Scientist: The target is a bacterial nucleotidyltransferase domain-containing protein, with this sequence: MNIINELVKIAKLDKEILALILFGSITRQENLNDSDVDICIILKSREYSAKHLSYKKLKYLKEFNLDIQIFQQLPIYIKKRVMKEGKILFCKDEDEMYKIAFKTMEEFTDFEHIYRDYLKEVAHAG
The binder is a nanobody, and its starting sequence is: QVKLEESGGGLVQAGGSLRLSCAASGSISGIVYVGWFRQAPGKEREFVADIGWDDDSTYYADSVKGRFTIYRDNYKNTVYLQMNSLKPEDTAVYYCNAEDYSDLKDYWGQGTQVTVSS

Backbone model:
């Protein structure tokens, strides 16, 4: 609790951070080695290099002993879960957050269509 | 700590050019990115461009792509923003900013005024 409060204070001052999301561990029933993501940082919309995203993540991991992830680095199915299941610790701009959520759902829908088509092909094998 | 000093602002007619400079000094060994943000009266500070300190990778806001070029002089610890084809909408105070790996602080210059007249 104290470490999360300190993270919130520092993250609010970071010019690139849009929001901070509390996101719990994936349940054991899923049997996925998806890490125990404690905190998801959502950056403001713009183009970032992979190196920039990784630097931002490492900068926070160096100071906080928490499982911290950058939203923009996550696979689409995890992004969707963050948006649906996460608890907002703070958000600087609700309109921008809704735009990101909408884009995430569009991308997930496109992914889901491709995955369903793939499963149909596998089911007909043989 | 990192100290940033901007220069090169001024008044220019639409279609003209300016070059901004940002000199970094002090404890600069941890710098990973240097960039420019701008703030027009009554608006929030917005991203313009940045450059990687060690690899010269560059990124631009959509509103300035093709008109502005960011580059650095490896020897002088200085980052430049070449601004061409300036528009009245580019009028703002331009701030240099540095990202430092060694701490969570944002480093800012004091800003330089750019005014583009029609």
């Amino acid at each position: 609790m104290n470490i999360i409060n300190e993270l919130v204070k520092i993250a609010k001052l970071d010019k690139e951070i849009l929001a901070l999301i509390l996101f719990g561990s994936i349940t054991r029933q899923e049997n996925l080695n998806d890490s125990d993501v404690d905190i998801c940082i959502i950056l403001k919309s713009r183009e970032y290099s992979a190196k920039h995203l990784s630097y931002k993540k490492l900068k926070y991991l160096k100071e906080f002993n928490l499982d911290i992830q950058i939203f923009q680095q996550l696979p689409i199915y995890i992004k969707k879960r963050v948006m649906k299941e996460g608890k907002i610790l703070f958000c600087k701009d609700e309109d921008e957050m809704y735009k990101i959520a909408f884009k995430t759902m569009e991308e997930f829908t496109d992914f889901e269509h491709i995955y369903r088509d793939y499963l149909k092909e596998v089911a007909h094998a043989g | 700590q990192v100290k940033l000093e901007e220069s090169g602002g001024g008044l220019v007619q639409a279609g003209g050019s300016l070059r901004l400079s940002c000199a970094a000094s002090g404890s600069i060994s941890g710098i990973v990115y240097v960039g420019w943000f701008r703030q027009a009266p009554g608006k929030e500070r917005e991203f313009v461009a940045d450059i990687g300190w060690d690899d010269d990778s560059t990124y631009y806001a959509d509103s300035v792509k093709g008109r502005f070029t960011i580059y650095r002089d490896n020897y002088k610890n200085t980052v430049y923003l070449q601004m061409n084809s300036l528009k009245p909408e580019d009028t703002a105070v331009y701030y240099c900013n540095a990202e430092d790996y060694s701490d969570l602080k944002d480093y800012w210059g004091q800003g330089t005024q750019v005014t583009v007249s029609s």
Where does it sit?

Colleague: On a patch of helices and loops rich in lysine. The first binding loop places Val32 and Tyr33 near the target's His52 and Tyr55. The second sets Asp54 and Asp55 against the target's Lys51, and Asp50 against its Arg46. The third runs from Asn97 to Asp106, over the target's Lys15 and Lys59. Numbers count straight along each chain. Every structure and outcome here is a model's prediction; no experiment has tested any of them.

Scientist: The first round has three substitutions in the third loop: Glu99 to Gly, Tyr101 to Glu and Asp103 to Gly. Glu99 forms salt bridges with the target's Lys15, Lys56 and Lys59, Tyr101 lies against its Tyr55, and Asp103 bonds to Lys59 through its backbone. What happens?

Colleague: Predicted affinity decreases by a large margin, so the starting design remains the running best. The model no longer finds a convincing placement. Losing the acid at 99, which faces three lysines, may contribute, but the three changes can't be separated.

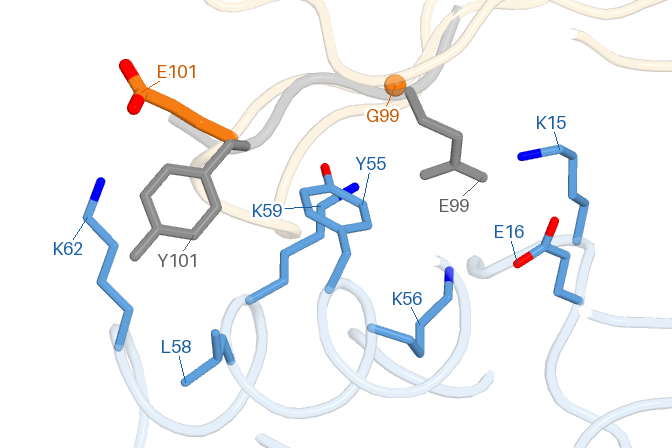
Glu99 to Gly and Tyr101 to Glu, new side chains orange and old ones gray, laid onto the earlier pose beside the target's Lys15, Tyr55 and Lys59 in blue. Dashes in these pictures mark polar contacts in a single prediction; some don't hold up in repeat predictions, and the text doesn't count them.

Scientist: Next, from the same start: Glu99 to Asp, Asp100 to Asn and Tyr101 to Asp. Asp100 only grazes the target's Lys59; the other two contacts are as before.

Colleague: This is a better predicted binder, and all three substitutions carry forward. Asp99 keeps salt bridges to the target's Lys15 and Lys59 but drops Lys56. Asn100 gains a backbone hydrogen bond to Lys59, while Asp101 merely brushes Lys62. A likely reason is that the loop keeps its acid at 99 and gains that bond, though no single change can take the credit.

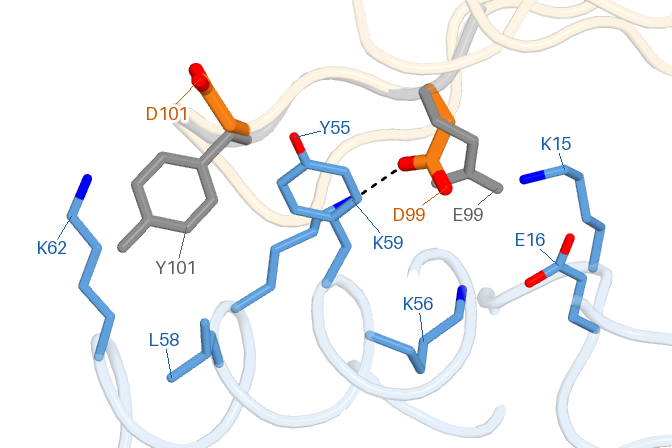
Glu99 to Asp and Tyr101 to Asp, with the target's Lys15, Tyr55, Lys59 and Lys62.

Scientist: Now one substitution in the first loop, Val32 to Phe. Val32 rests on the target's Tyr55.

Colleague: Predicted affinity is essentially unchanged, and the running best stands. Phe32 reaches the target's Lys51 and His52 as well as Tyr55. Those extra contacts bring no predicted gain, and the model doesn't show why.

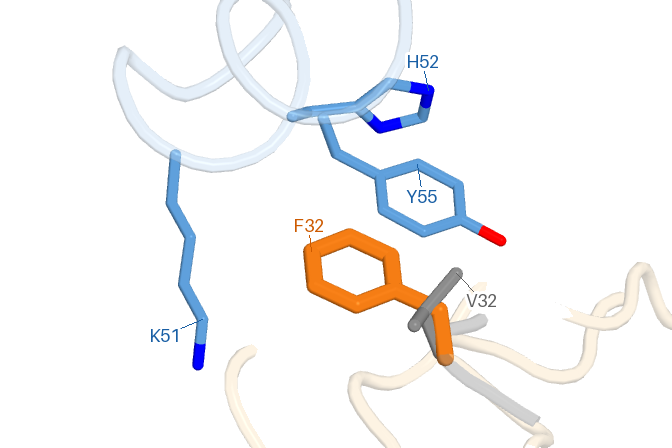
Val32 to Phe, with the target's Lys51, His52 and Tyr55.

Scientist: And Tyr59 to Leu, in the second loop? Tyr59 lies against the target's Glu47, Tyr48 and Ser49.

Colleague: It is predicted to weaken binding severely, so Tyr59 stays. No reliable pose remains. Leucine has neither the aromatic ring nor the hydroxyl, which probably matters beside such polar neighbors.

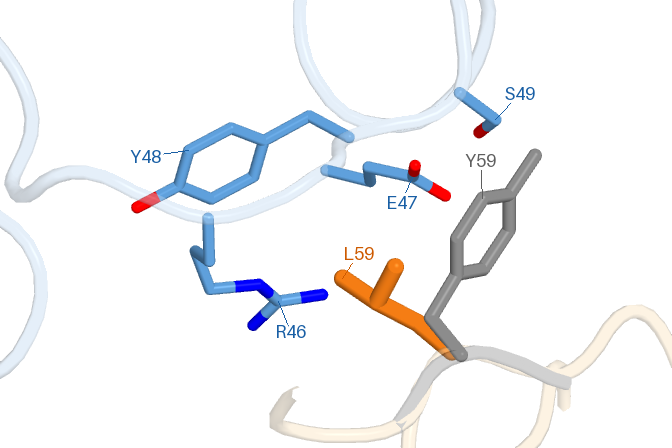
Tyr59 to Leu, laid onto the earlier pose, with the target's Arg46, Glu47, Tyr48 and Ser49.

Scientist: Lys105 to Glu comes next. Lys105 has no lasting contact with the target.

Colleague: Even so, it is a far poorer predicted binder, and the substitution is dropped. The predicted complex loses its definition. The charge is reversed, but with no contact to lose, the interface doesn't explain the result.

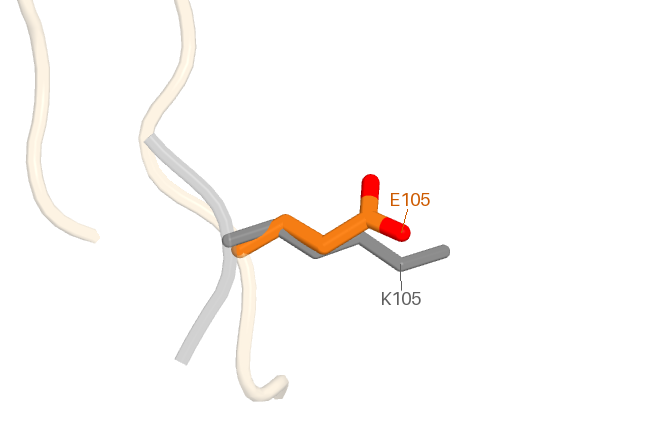
Lys105 to Glu, laid onto the earlier pose, with no target residue close enough to be drawn.

Scientist: The following round combines Val32 to Phe, Gly52 to Asp and Ser102 to Tyr. Val32 meets the target's Tyr55; Gly52 and Ser102 make no lasting contact.

Colleague: Predicted affinity falls steeply, and nothing carries forward. The model can't place this version dependably. Phe32 alone was neutral, so the trouble lies with the other two or with the combination; the contacts don't say which.

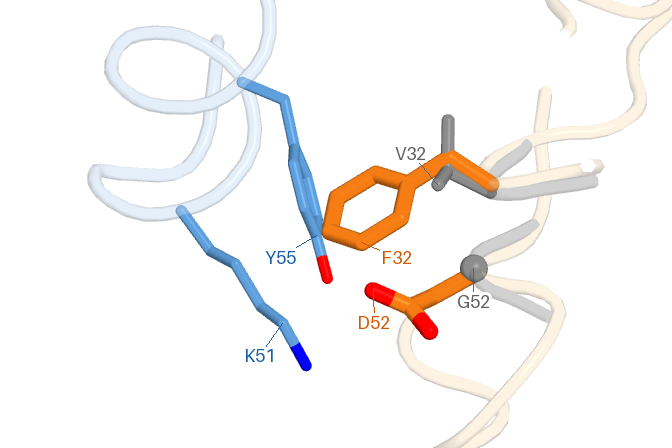
Val32 to Phe and Gly52 to Asp, laid onto the earlier pose, with the target's Lys51 and Tyr55.

Scientist: What about Ser102 to Tyr by itself?

Colleague: It makes no real difference to predicted affinity, and the running best keeps Ser102. Tyr102 just skims the target's Lys62, so the larger side chain probably finds little to hold.

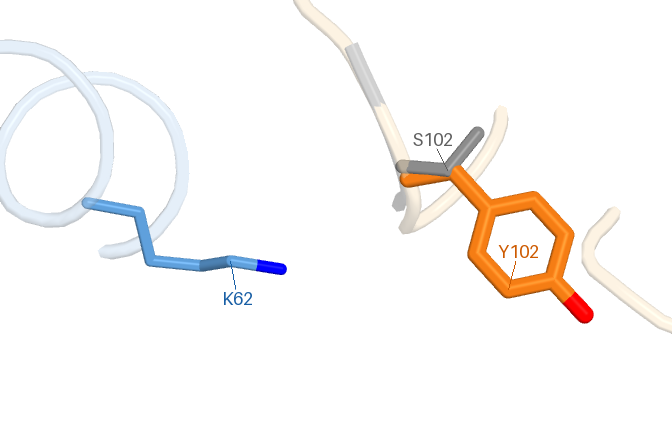
Ser102 to Tyr, with the target's Lys62.

Scientist: Another triple: Val32 to Phe, Ser102 to Lys and Asp103 to Arg. Val32 touches the target's Tyr55, Ser102 nothing lasting, and Asp103 bonds to Lys59 through its backbone.

Colleague: This one is predicted to weaken binding greatly, and it is set aside. No trustworthy interface survives. Two new positive charges near a lysine-rich surface are a plausible cause, though Lys102 and Arg103 weren't tried separately.

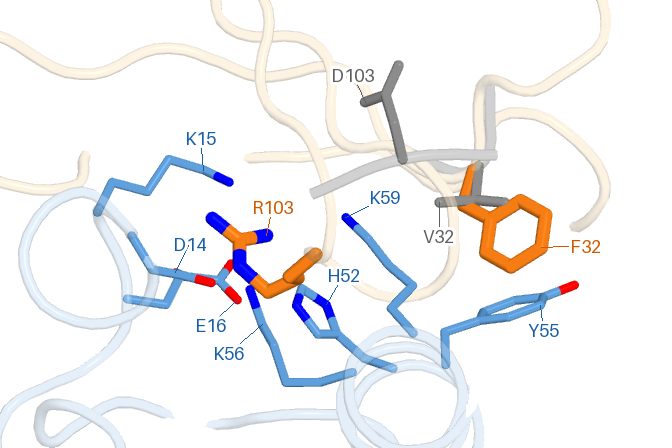
Val32 to Phe and Asp103 to Arg, laid onto the earlier pose, with the target's Lys15, Tyr55, Lys56 and Lys59.

Scientist: Then Leu104 to Glu. Leu104 nestles against the target's Ile10, Lys59, Tyr60 and Glu63.

Colleague: The result is a much poorer predicted binder, so Leu104 is kept. The pose falls apart in the model. Glutamate gives up a greasy contact and brings negative charge near the target's Glu63, which likely hurts.

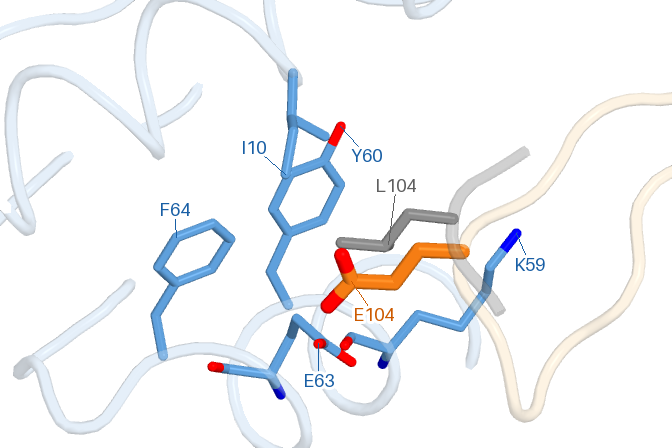
Leu104 to Glu, laid onto the earlier pose, with the target's Ile10, Lys59, Tyr60 and Glu63.

Scientist: And Asn97 to Val? Asn97 hydrogen-bonds to the target's Lys15 and rests against it.

Colleague: Predicted affinity drops sharply; Asn97 stays. Again the model finds no dependable arrangement. Valine's side chain can't hydrogen-bond, so losing that link to Lys15 is the likely problem.

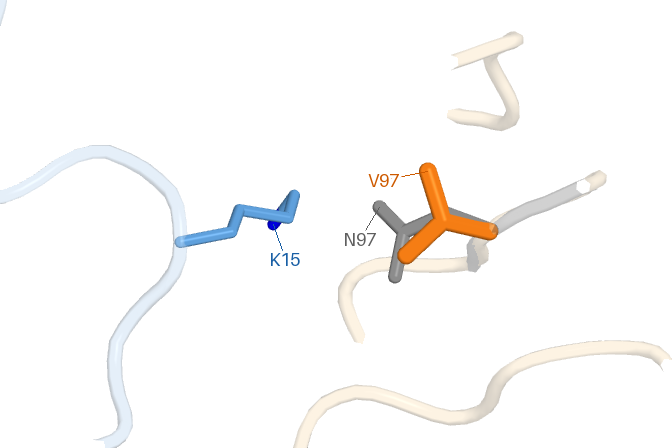
Asn97 to Val, laid onto the earlier pose, with the target's Lys15.

Scientist: Now Gly52 to Asp alone, where glycine has no lasting contact.

Colleague: Predicted affinity increases, and Asp52 joins the running best. It forms a salt bridge with the target's Lys51, and opposite charges plausibly explain the gain. Asp99 also comes to rest on Tyr55, while Tyr59 loses touch with Tyr48. Phe32, Asp52 and Tyr102 are therefore each tolerated singly, yet together they failed.

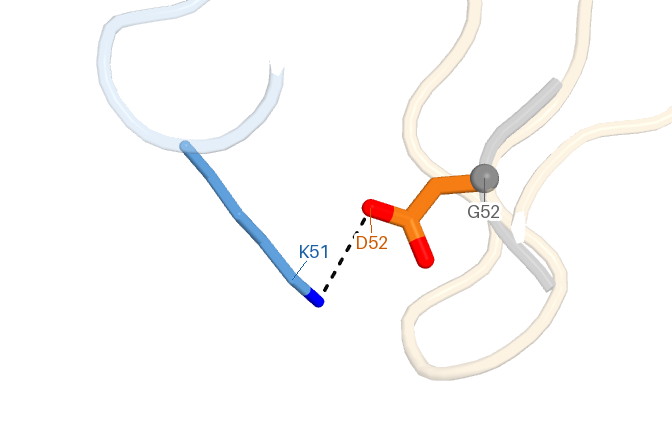
Gly52 to Asp, with the target's Lys51.

Scientist: On that new background: Val32 to Ile, Asn100 to Asp and Lys105 to Glu. Val32 sits on the target's Tyr55, Asn100 bonds to Tyr55 and Lys59 through its backbone, and Lys105 touches nothing lasting.

Colleague: It is a poorer predicted binder, and the running best is unchanged. Ile32 still meets Tyr55, but Asp100 keeps only the Lys59 bond, and Glu105 remains without contact. Salt bridges from Asp55 to Lys51 and from Lys65 to Glu47 also vanish. Those losses fit the decline without showing which substitution causes it.

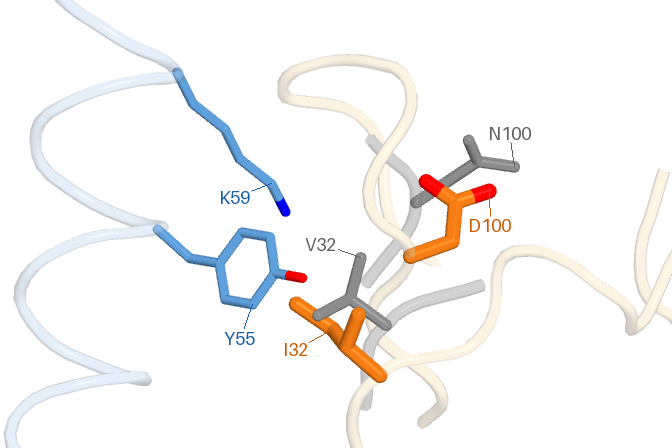
Val32 to Ile and Asn100 to Asp, with the target's Tyr55 and Lys59.

Scientist: Does Val32 to Ile on its own behave differently?

Colleague: It too is predicted to weaken binding, so Val32 remains. Ile32 still rests on the target's Tyr55, but Tyr33 and Asp99 both lose contact with that residue, and Asp55 loses its bridge to Lys51. Tyr33 gains a hydrogen bond to Ser49. Bulk alone is a poor explanation, since the larger Phe was neutral on the earlier background.

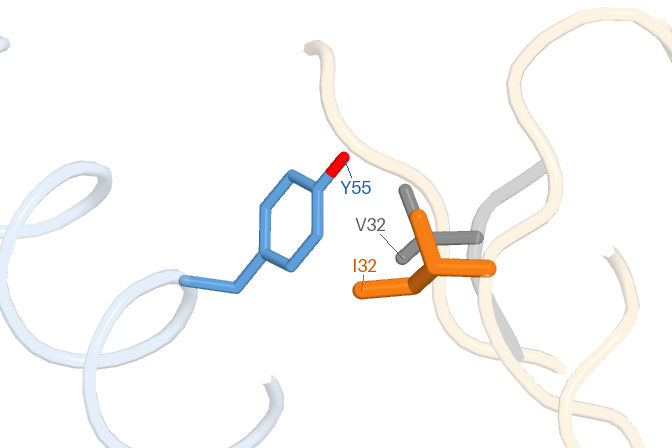
Val32 to Ile, with the target's Tyr55.

Scientist: The next round pairs Val32 to Ile with Asp99 to Glu and Asp101 to Lys. Asp99 bridges to the target's Lys15 and leans on Tyr55; Asp101 grazes Tyr55 and Lys62.

Colleague: Predicted affinity decreases drastically, and all three are dropped. The model can't settle on a pose. Ile32 alone cost less than this; putting Lys101 near the target's Lys62 may add repulsion, but Glu99 changes too.

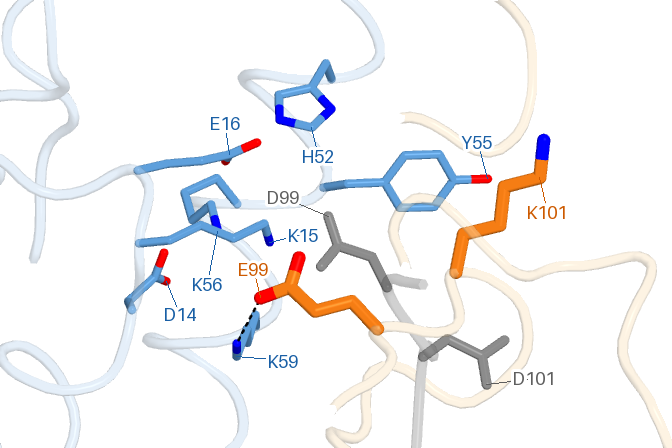
Asp99 to Glu and Asp101 to Lys, with the target's Lys15, Tyr55, Lys56 and Lys59.

Scientist: And Tyr33 to Phe, Asp50 to Ala and Asp54 to Phe together? Tyr33 contacts the target's His52 and Tyr55, Asp50 bridges to Arg46, and Asp54 bridges to Lys51.

Colleague: That makes a far worse predicted binder, and the running best holds. No credible interface is left. Two acids that face basic residues are gone, a likely cause, though the shares can't be divided.

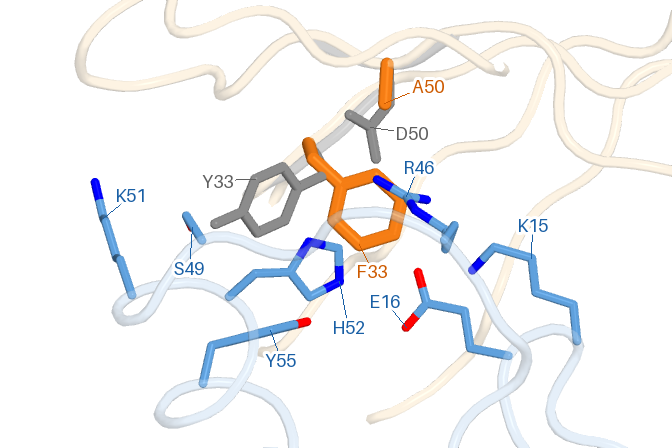
Tyr33 to Phe and Asp50 to Ala, laid onto the earlier pose, with the target's Arg46, Lys51, His52 and Tyr55.

Scientist: Back to the third loop: Asp99 to Glu, Asn100 to Asp and Asp101 to Met, with the old contacts as already described.

Colleague: It is predicted to bind less well, and the loop stays as it was. Glu99 bridges to the target's Lys15, Lys56 and Lys59, and Met101 meets Tyr55, Leu58 and Lys59. Asp100 loses its bond to Tyr55. Contacts are mostly gained, so they don't account for the decline.

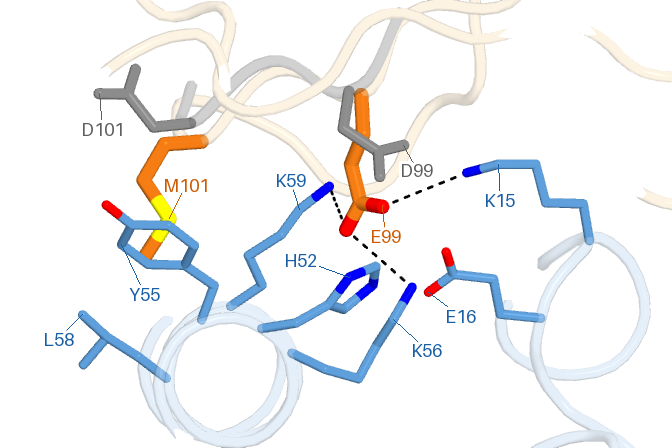
Asp99 to Glu and Asp101 to Met, with the target's Lys15, Tyr55, Leu58 and Lys59.

Scientist: What of Val32 to Ile, Asn100 to Asp and Lys105 to Arg? The old residues are those of the earlier triple with Glu105.

Colleague: Predicted affinity decreases here as well, so none is kept. Arg105 makes no lasting contact, Asp100 again bonds only to the target's Lys59, and Tyr33 and Asp99 lose Tyr55. Ile32 alone was already unfavorable and may account for much of this.

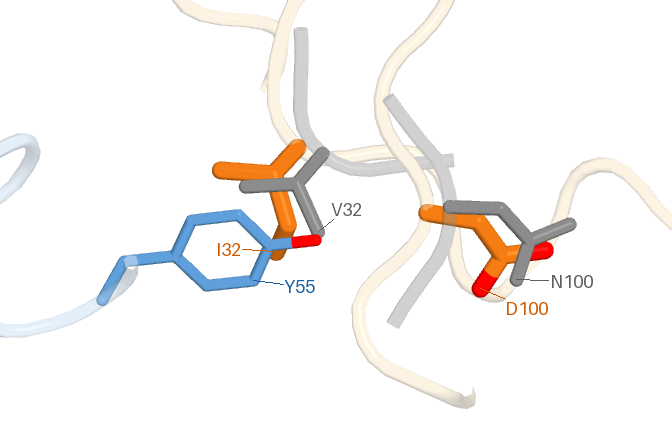
Val32 to Ile and Asn100 to Asp, with the target's Tyr55.

Scientist: And Asp52 to Asn, Tyr59 to Arg and Asn100 to Glu? Asp52 bridges to the target's Lys51, Tyr59 lies on Glu47 and Ser49, and Asn100 bonds to Tyr55 and Lys59 through its backbone.

Colleague: Binding is predicted to weaken profoundly, and the running best survives. The modelled pose is lost. Neutral Asn52 can't form a salt bridge, and Arg59, like the earlier Leu59, lacks the aromatic ring; either could contribute.

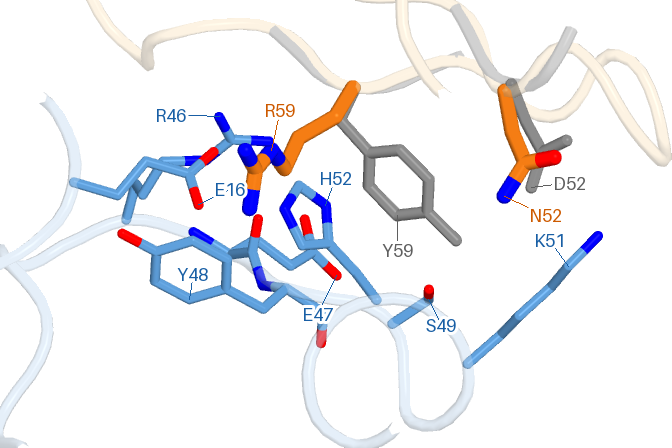
Asp52 to Asn and Tyr59 to Arg, laid onto the earlier pose, with the target's Glu47, Ser49 and Lys51.

Scientist: So which design finishes on top?

Colleague: The one carrying Gly52 to Asp, Glu99 to Asp, Asp100 to Asn and Tyr101 to Asp. It is a far better predicted binder than the start, though confidence in its interface is only moderate. Its sequence is: QVKLEESGGGLVQAGGSLRLSCAASGSISGIVYVGWFRQAPGKEREFVADIDWDDDSTYYADSVKGRFTIYRDNYKNTVYLQMNSLKPEDTAVYYCNADNDSDLKDYWGQGTQVTVSS

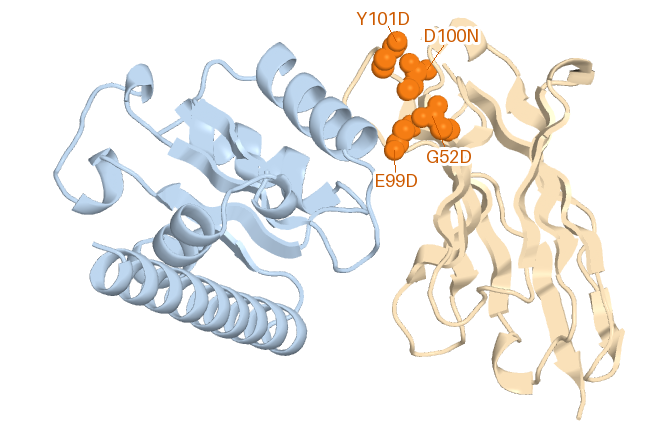
The whole final complex, target pale blue and binder pale orange, with the side chains that differ from the start as orange spheres.

Scientist: What does this target want from a binder?

Colleague: The predictions favor acids facing its basic residues. Asp52 has the clearest support, beside Asp54 and Asp55 at the target's Lys51. An acid at 99 suits Lys15 and Lys59, but whether Asp beats Glu there is unresolved. Position 97 favors a side chain that can hydrogen-bond to Lys15, position 104 a greasy one such as Leu, and position 59 an aromatic Tyr. Val32 is worth keeping: Ile is unfavorable, Phe merely neutral. Avoid Val97, Glu104 and Leu59, and be wary of added positive charge at 101 to 103, which failed only in combinations. Treat Lys105 cautiously, because changing it can hurt without any visible contact. Finally, retest combinations, since substitutions tolerated singly can fail together.